The surface this antibody Fv covers is largely helical, with alanines, isoleucines and a phenylalanine lying among charged side chains, many of them acidic. It belongs to a DUF305 domain-containing protein from Halomonas. Every structure and binding effect here is a model's prediction, and none is an experimental observation.

Here is the target: MPTYTGDPDVDFAQGMIPHHEGAIAMAEIVLAHGEDDEIRQLAEDIIAAQESEIAFLKGWLKRHGY

And here is the starting antibody: VH: EVQLVESGGGLVQPGGSLRLSCAASEFTLSKFLMSWVRQAPGKGLEWVSVIIREDNTYYADSVKGRFTISRDSSKNTLYLQMNSLRAEDTAVYYCARLPFYYPKDYWGQGTLVTVSS VL: DIQMTQPPSPLFASVGDRVTITCRASQSVDDSLAWYQQKPGKAPKLLIYKASNLASGVPSRFSGSGSETEFTLTISSLQPDDFATYYCQQFFDFPYTFGQGTKVEIK

A model of the two together, with the target as the first chain:
Amino acid sequence: MPTYTGDPDVDFAQGMIPHHEGAIAMAEIVLAHGEDDEIRQLAEDIIAAQESEIAFLKGWLKRHGY
Amino acid sequence: EVQLVESGGGLVQPGGSLRLSCAASEFTLSKFLMSWVRQAPGKGLEWVSVIIREDNTYYADSVKGRFTISRDSSKNTLYLQMNSLRAEDTAVYYCARLPFYYPKDYWGQGTLVTVSS
Amino acid sequence: DIQMTQPPSPLFASVGDRVTITCRASQSVDDSLAWYQQKPGKAPKLLIYKASNLASGVPSRFSGSGSETEFTLTISSLQPDDFATYYCQQFFDFPYTFGQGTKVEIK
Repeated sequence: MPTYTGDPDVDFAQGMIPHHEGAIAMAEIVLAHGEDDEIRQLAEDIIAAQESEIAFLKGWLKRHGY
Repeated sequence: EVQLVESGGGLVQPGGSLRLSCAASEFTLSKFLMSWVRQAPGKGLEWVSVIIREDNTYYADSVKGRFTISRDSSKNTLYLQMNSLRAEDTAVYYCARLPFYYPKDYWGQGTLVTVSS
Repeated sequence: DIQMTQPPSPLFASVGDRVTITCRASQSVDDSLAWYQQKPGKAPKLLIYKASNLASGVPSRFSGSGSETEFTLTISSLQPDDFATYYCQQFFDFPYTFGQGTKVEIK
């Protein structure tokens, strides 16, 4: 868990990146080994959305000096 | 099968403008990070721009202020508006879906932009 | 901007050689690094994502290693199809810069 700064915006941004990376890792397992088309489609959507959010959060942190 | 097809390249004079299009098929373009990558003749790859959500865009320093990435969800198409073109912008421009955590990339075939007098 | 530095081209090798290509980042990029192969007249193709994960359909002779600032692409036994140019790209921070490329040529 990242070190809390006490700023809830910063703490949210820093904390959500590793949570998103974990969710992506689970989704990648489904894409590699899963057999159900509906779950595989959801996994792909999760990866796409959370990669975009990680990129946004990293950019936001940089703009705010983190 | 996922496909990306670029169009709109051509010959343009310095200071001119050009708009590149990238039509996507077999996936919803607005769900993904979408990038433009260019390669000058005989040179390496250069990242140009990315759109991560409809209101969030990022650019290489060499094009910032002159190029604008955008997309039209109703046409499933990515755009690169290129203004104030310079000779050093001469390159093949690729549209790409580069998922950094995903084991498969997709690229178009590229479209050539030549900026010359 | 984060600069990515690769060995100068060309890198000469023979079929069967173990080939290593390094990529150095000007600051830590954690494991946010990809490797691409490109042949003349073709778009690049992903080989390795997240520093060490093999992309879909890529032969197992390719592997990636490293973290933070130093990364290595390894071809365990070079095949004729592997004569190409190889690029690293970081995804840690905008702009998502590429290395300048390393062309592997026949010795």

HC and LC mark the antibody's heavy and light chains, each numbered sequentially. We compare each variant with the parent sequence, the best design so far.

We begin with proline in place of HC Tyr101 and tyrosine in place of LC Asp93. Predicted affinity falls, and we keep neither. In the parent, HC Tyr101 lies against target Glu21, Ile24, Glu51 and Ile54, hydrogen bonding to Glu21 and, through backbone, to Glu51. LC Asp93 forms a salt bridge with target Lys62. The variant cannot be placed reliably, so we can only suspect the lost ring, backbone NH or charge.

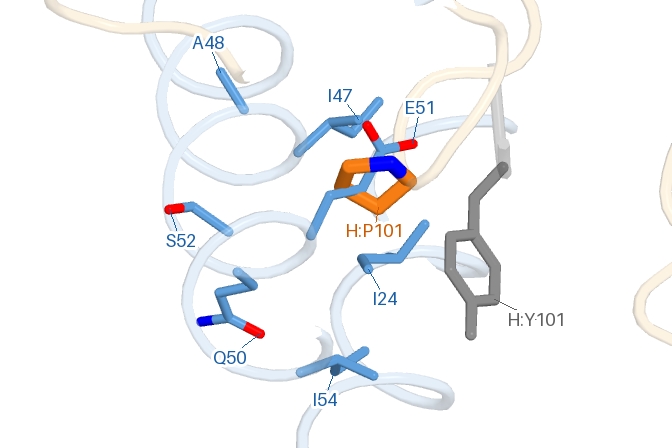
Proline (orange) in place of HC Tyr101 (gray), overlaid on the parent's pose, with target residues including Ile24, Glu51 and Ile54 in blue. In every panel, a dashed line is a polar contact in that particular model; the text follows the consensus of the predictions, so the two can differ.

Next come tyrosines in place of HC Lys31 and HC Leu33, and the pair is expected to hurt. The lysine pairs with target Asp45, while the leucine grazes target Glu51, Ser52 and Ala55. Again the binding geometry is uncertain. Losing a salt bridge could matter, as could crowding a ring against the helix. The parent stays.

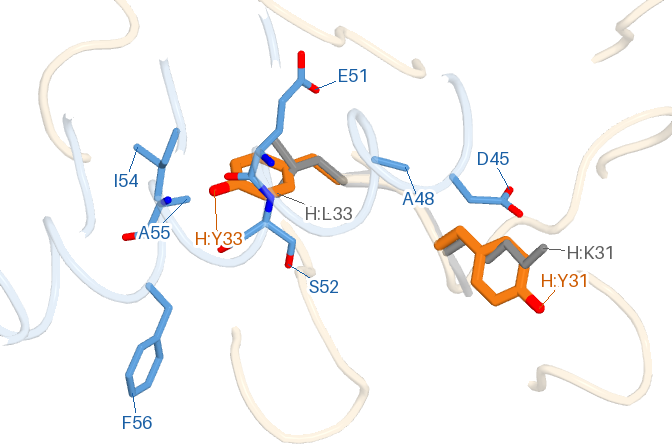
Tyrosines in place of HC Lys31 and Leu33, overlaid on the parent's pose, with target Asp45, Glu51 and Ser52.

With serine in place of HC Asn56, predicted affinity holds about level. The shorter side chain gives up most of its contact with target Phe56, while HC Ile52 gains contact with target Ser52, perhaps in compensation. We retain asparagine.

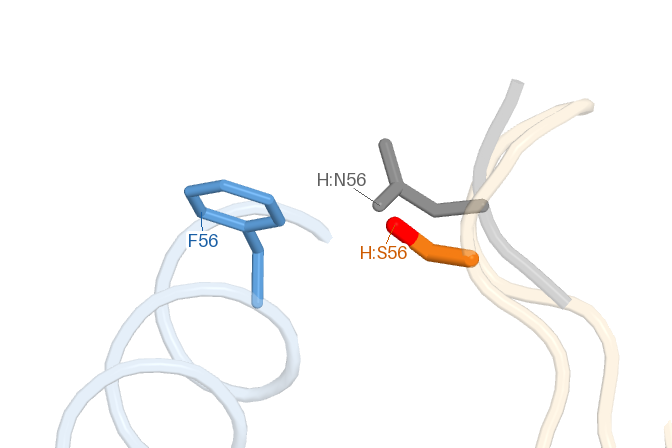
Serine in place of HC Asn56, with target Phe56.

Now take asparagine in place of HC Phe100 and lysine in place of LC Tyr49. The model finds this variant about as likely to bind, so the parent stands. The lysine, a framework residue, turns packing against target Glu28 into a salt bridge, and LC Phe92 gains a backbone hydrogen bond to target Lys58. Against that, HC position 100 loses its backbone bond to target Glu51, and HC Tyr102 leaves target Leu31.

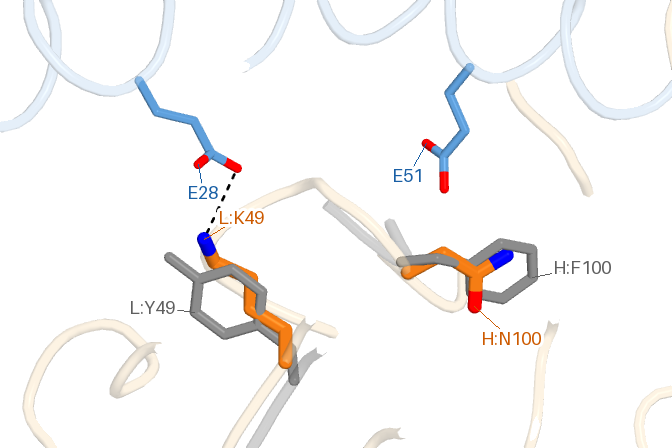
Lysine in place of LC Tyr49 and asparagine in place of HC Phe100, with target Glu28 and Glu51.

In CDR-H2, we have valine in place of HC Arg53 and asparagine in place of HC Glu54. The modelled interface improves, and both carry forward. Arginine only skims target Ser52, Glu53 and Phe56, whereas valine settles against Ser52 and Phe56 and makes a backbone hydrogen bond to Ser52. A compact side chain may let the loop approach more closely. HC position 54 has no lasting contact either way, though we cannot exclude a contribution.

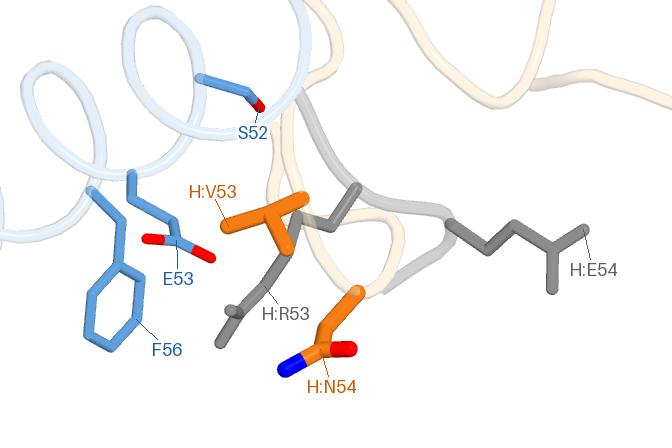
Valine and asparagine in place of HC Arg53 and Glu54, with target Ser52, Glu53 and Phe56.

Consider leucine in place of HC Phe32, tryptophan in place of HC Val53, methionine in place of HC Asn56 and arginine in place of LC Phe92. Predicted affinity falls sharply, and all are dropped. In the parent, these HC residues cover target Ala48, Ser52 and Phe56, and the LC ring brushes target Lys58. Tryptophan may be too bulky, or arginine repelled by that lysine, but without a dependable structure these remain guesses.

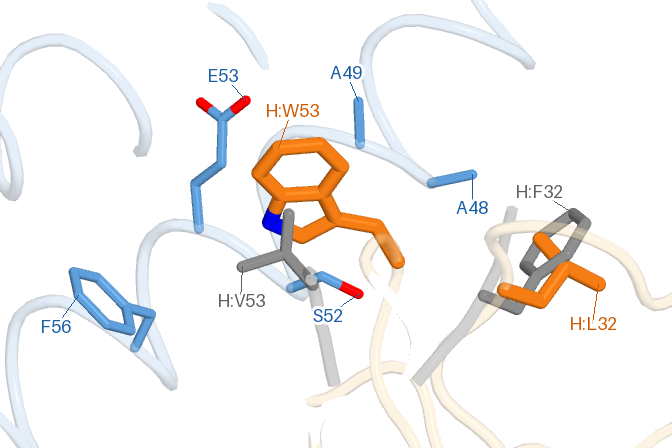
Tryptophan in place of HC Val53 and leucine in place of HC Phe32, with target Ala48, Ser52 and Phe56.

Leucine in place of HC Ile52 is expected to help, and it joins the parent sequence. Both isomers rest on target Ala55 and Phe56. Meanwhile, HC Val53 loses its contact with Phe56, and LC Lys50 loses a salt bridge to target Glu21. The contacts do not explain this gain.

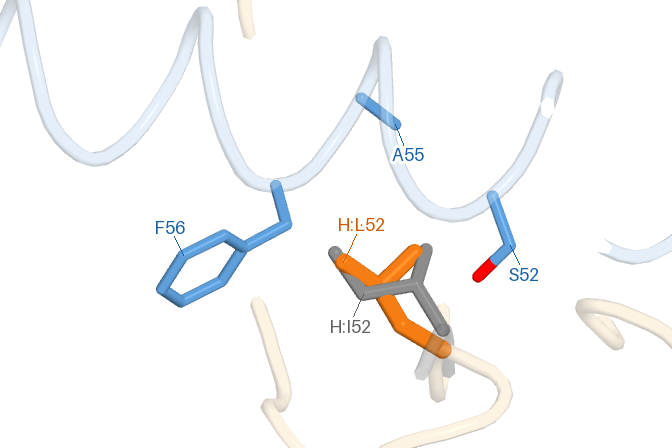
Leucine in place of HC Ile52, with target Ser52, Ala55 and Phe56.

Tryptophan in place of HC Phe32, with arginine in place of HC Phe100, leaves predicted affinity much the same, and neither is kept. The larger ring reaches target Glu44 as well as Ala48. Arginine makes a backbone hydrogen bond to target Glu51 but brings its positive charge near target Lys58, which may cancel the gains.

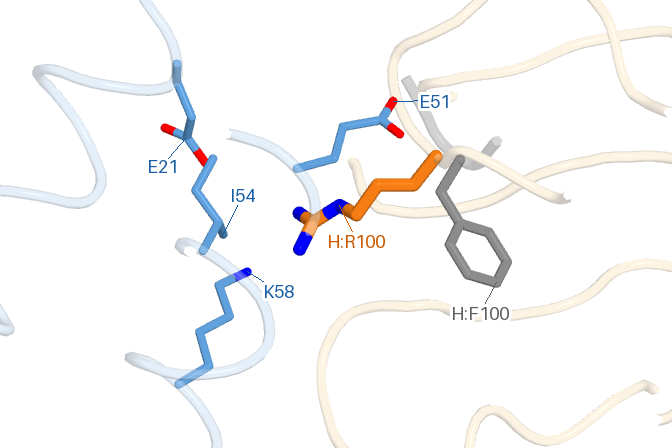
Arginine in place of HC Phe100, with target Glu51 and Lys58.

Serine in place of HC Pro99 is expected to make little difference. Either residue meets target Glu51 only lightly, and although LC Lys50 regains its salt bridge with target Glu21, the parent is unchanged.

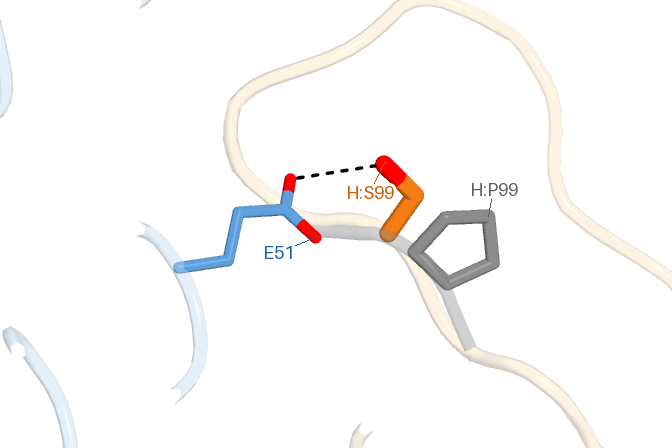
Serine in place of HC Pro99, with target Glu51.

With tyrosine in place of LC Phe92, the modelled interface is about as good as before. Both rings just brush target Lys58, and the hydroxyl finds no partner on the target. We continue from the same parent.

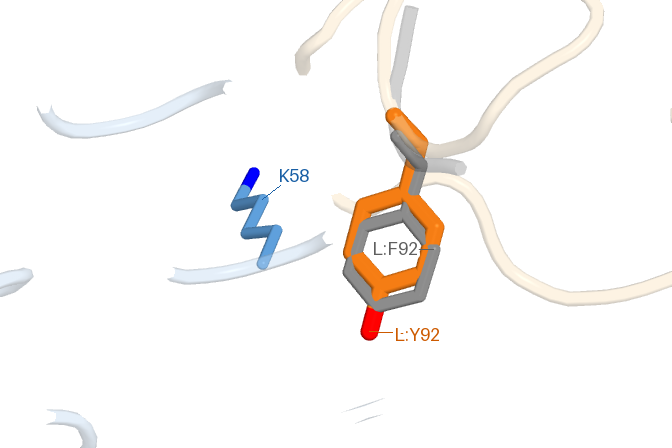
Tyrosine in place of LC Phe92, with target Lys58.

The next variant combines serine in place of HC Pro99 and tyrosine in place of LC Phe92 with asparagine in place of HC Tyr58 and arginine in place of HC Tyr102. Predicted affinity rises, and all four carry forward. Arginine gives up target Leu31, keeps Ile47, and forms salt bridges with Glu28 and Glu44. HC position 58 loses its hydrogen bond to target Arg63, while the serine and the new tyrosine still make only glancing contact. Elsewhere, HC Tyr101 gains a backbone bond to target Glu51, and LC Lys50 pairs with target Glu21. The arginine's charge pairing is a tempting explanation, but this variant does not isolate it.

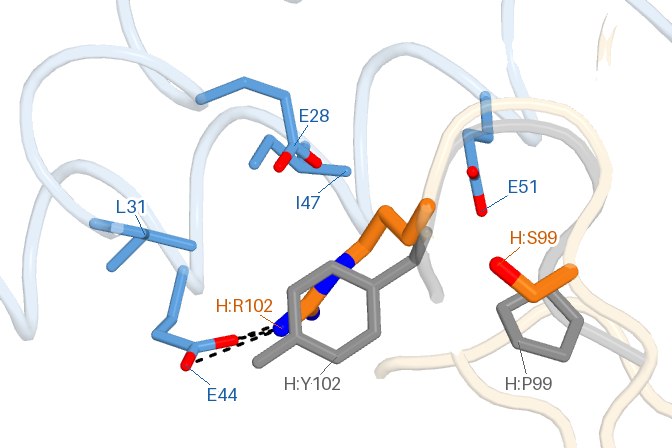
Arginine in place of HC Tyr102 and serine in place of HC Pro99, with target Glu28, Glu44, Ile47 and Glu51.

Now we see glycine in place of HC Asp55 and leucine in place of HC Arg102. This is expected to be a stronger binder, and it becomes the parent. Leucine keeps target Ile47 without either salt bridge, and HC position 55 has no stable contact before or after. HC Phe32 now meets target Glu44, while HC Leu33 and the backbone of HC Phe100 engage target Glu51. In exchange, HC Tyr101 loses its bond to Glu51 and its contact with target Ile54, and LC Lys50 parts from target Glu21. The loops may be settling into a better overall fit.

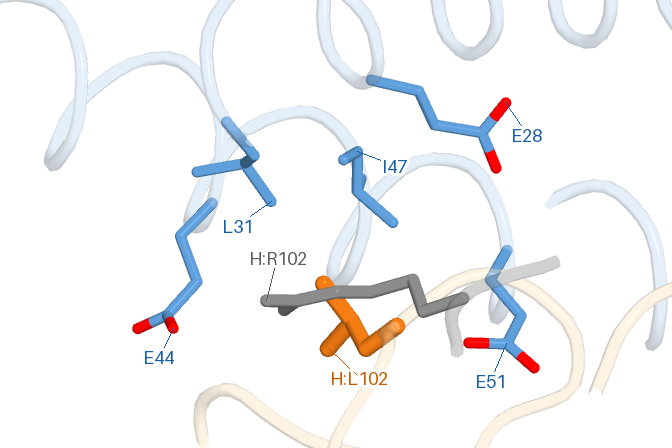
Leucine in place of HC Arg102, with target Glu28, Glu44 and Ile47.

What about arginine in place of HC Leu102, on its own? The modelled interface deteriorates, so leucine stays. The salt bridge to target Glu44 returns, and LC Phe94 gains a backbone bond to target Lys62. But HC Phe32, Leu33 and Tyr101 lose their packing against target Glu44, Glu51 and Ile47, respectively. This isolates the preference for leucine, and suggests that the surrounding packing is worth more than the charge pair.

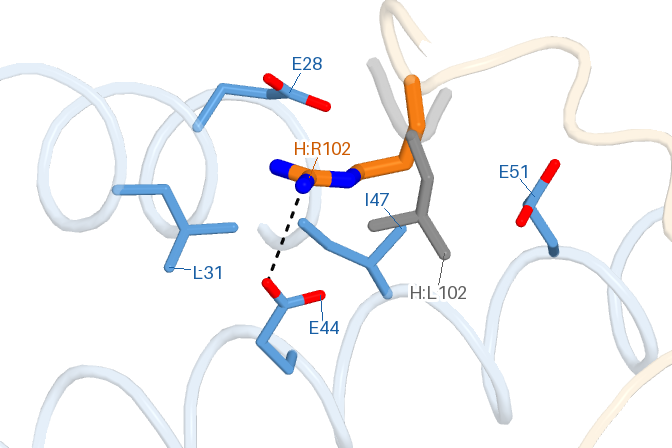
Arginine in place of HC Leu102, with target Glu44, Ile47 and Glu51.

Valine in place of HC Phe100 makes the antibody more likely to bind, by the model, and we keep it. The backbone hydrogen bond to target Glu51 persists, while HC Tyr101 loses target Ile47 and LC Lys50 loses a salt bridge to target Glu28. The contacts offer no clear reason, though a small, branched side chain might steady the loop.

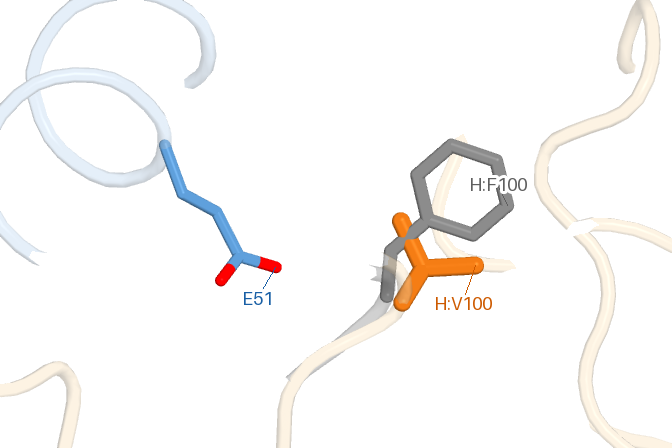
Valine in place of HC Phe100, with target Glu51.

Take threonine in place of HC Ser99, tryptophan in place of HC Tyr101, tyrosine in place of HC Leu102 and threonine in place of LC Asp93. This is expected to be a much weaker binder, and the parent stands. There, the serine hydrogen bonds to target Glu51, the tyrosine covers Ile24 and Glu51, the leucine meets Ile47, and the aspartate pairs with Lys62. The model finds no trustworthy arrangement for the variant. Added bulk and a lost charge are plausible causes, but we cannot separate them.

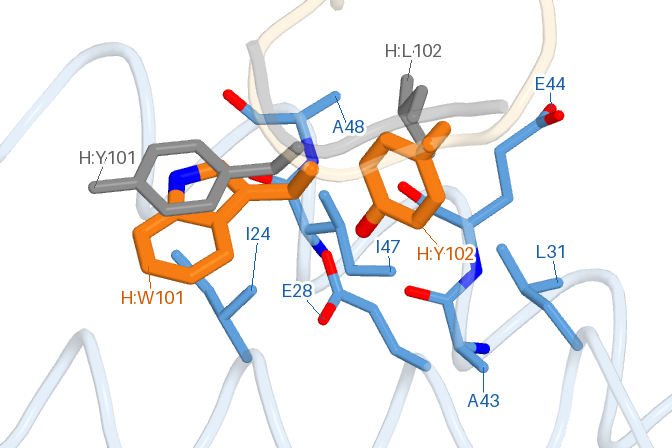
Tryptophan and tyrosine in place of HC Tyr101 and Leu102, overlaid on the parent's pose, with target Ile24, Leu31 and Ile47.

The best design therefore carries HC Leu52, Val53, Asn54, Gly55, Asn58, Ser99, Val100 and Leu102, with LC Tyr92. Its interface is modelled with confidence, and it is expected to be a far stronger binder than the start.

Here is its sequence: VH: EVQLVESGGGLVQPGGSLRLSCAASEFTLSKFLMSWVRQAPGKGLEWVSVILVNGNTNYADSVKGRFTISRDSSKNTLYLQMNSLRAEDTAVYYCARLSVYLPKDYWGQGTLVTVSS VL: DIQMTQPPSPLFASVGDRVTITCRASQSVDDSLAWYQQKPGKAPKLLIYKASNLASGVPSRFSGSGSETEFTLTISSLQPDDFATYYCQQFYDFPYTFGQGTKVEIK

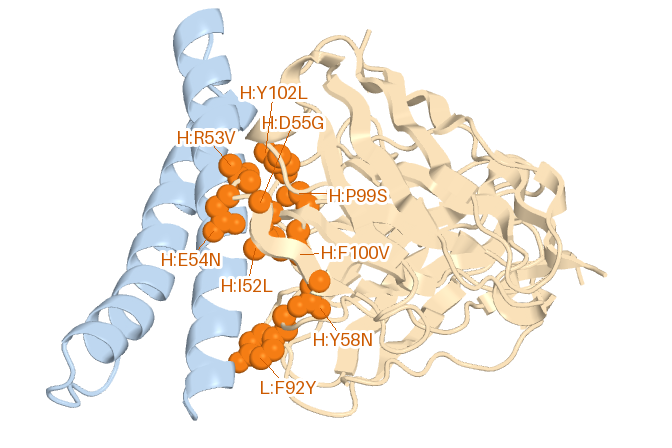
The whole final complex, with the target pale blue, the antibody pale orange and side chains that differ from the start as orange spheres.

So what does this target want? In CDR-H3, the predictions favor hydrogen bonds to target Glu51 from HC Ser99 and the backbone of a compact HC Val100, with HC Tyr101 over target Ile24 and an aliphatic HC Leu102 on target Ile47. In CDR-H2, they favor modest hydrophobic side chains, HC Leu52 on target Phe56 and HC Val53 on target Ser52. Around these, HC Phe32, Leu33 and Asn56 and LC Phe94 add packing, while HC Lys31 and LC Asp93 supply opposite charges to target Asp45 and Lys62.

The predictions discourage combinations that remove those charges, replace HC Tyr101, or put large rings at HC positions 33 and 53, although none of these changes is tested alone. And even on this acidic surface, they prefer leucine to a salt-bridging arginine at HC position 102.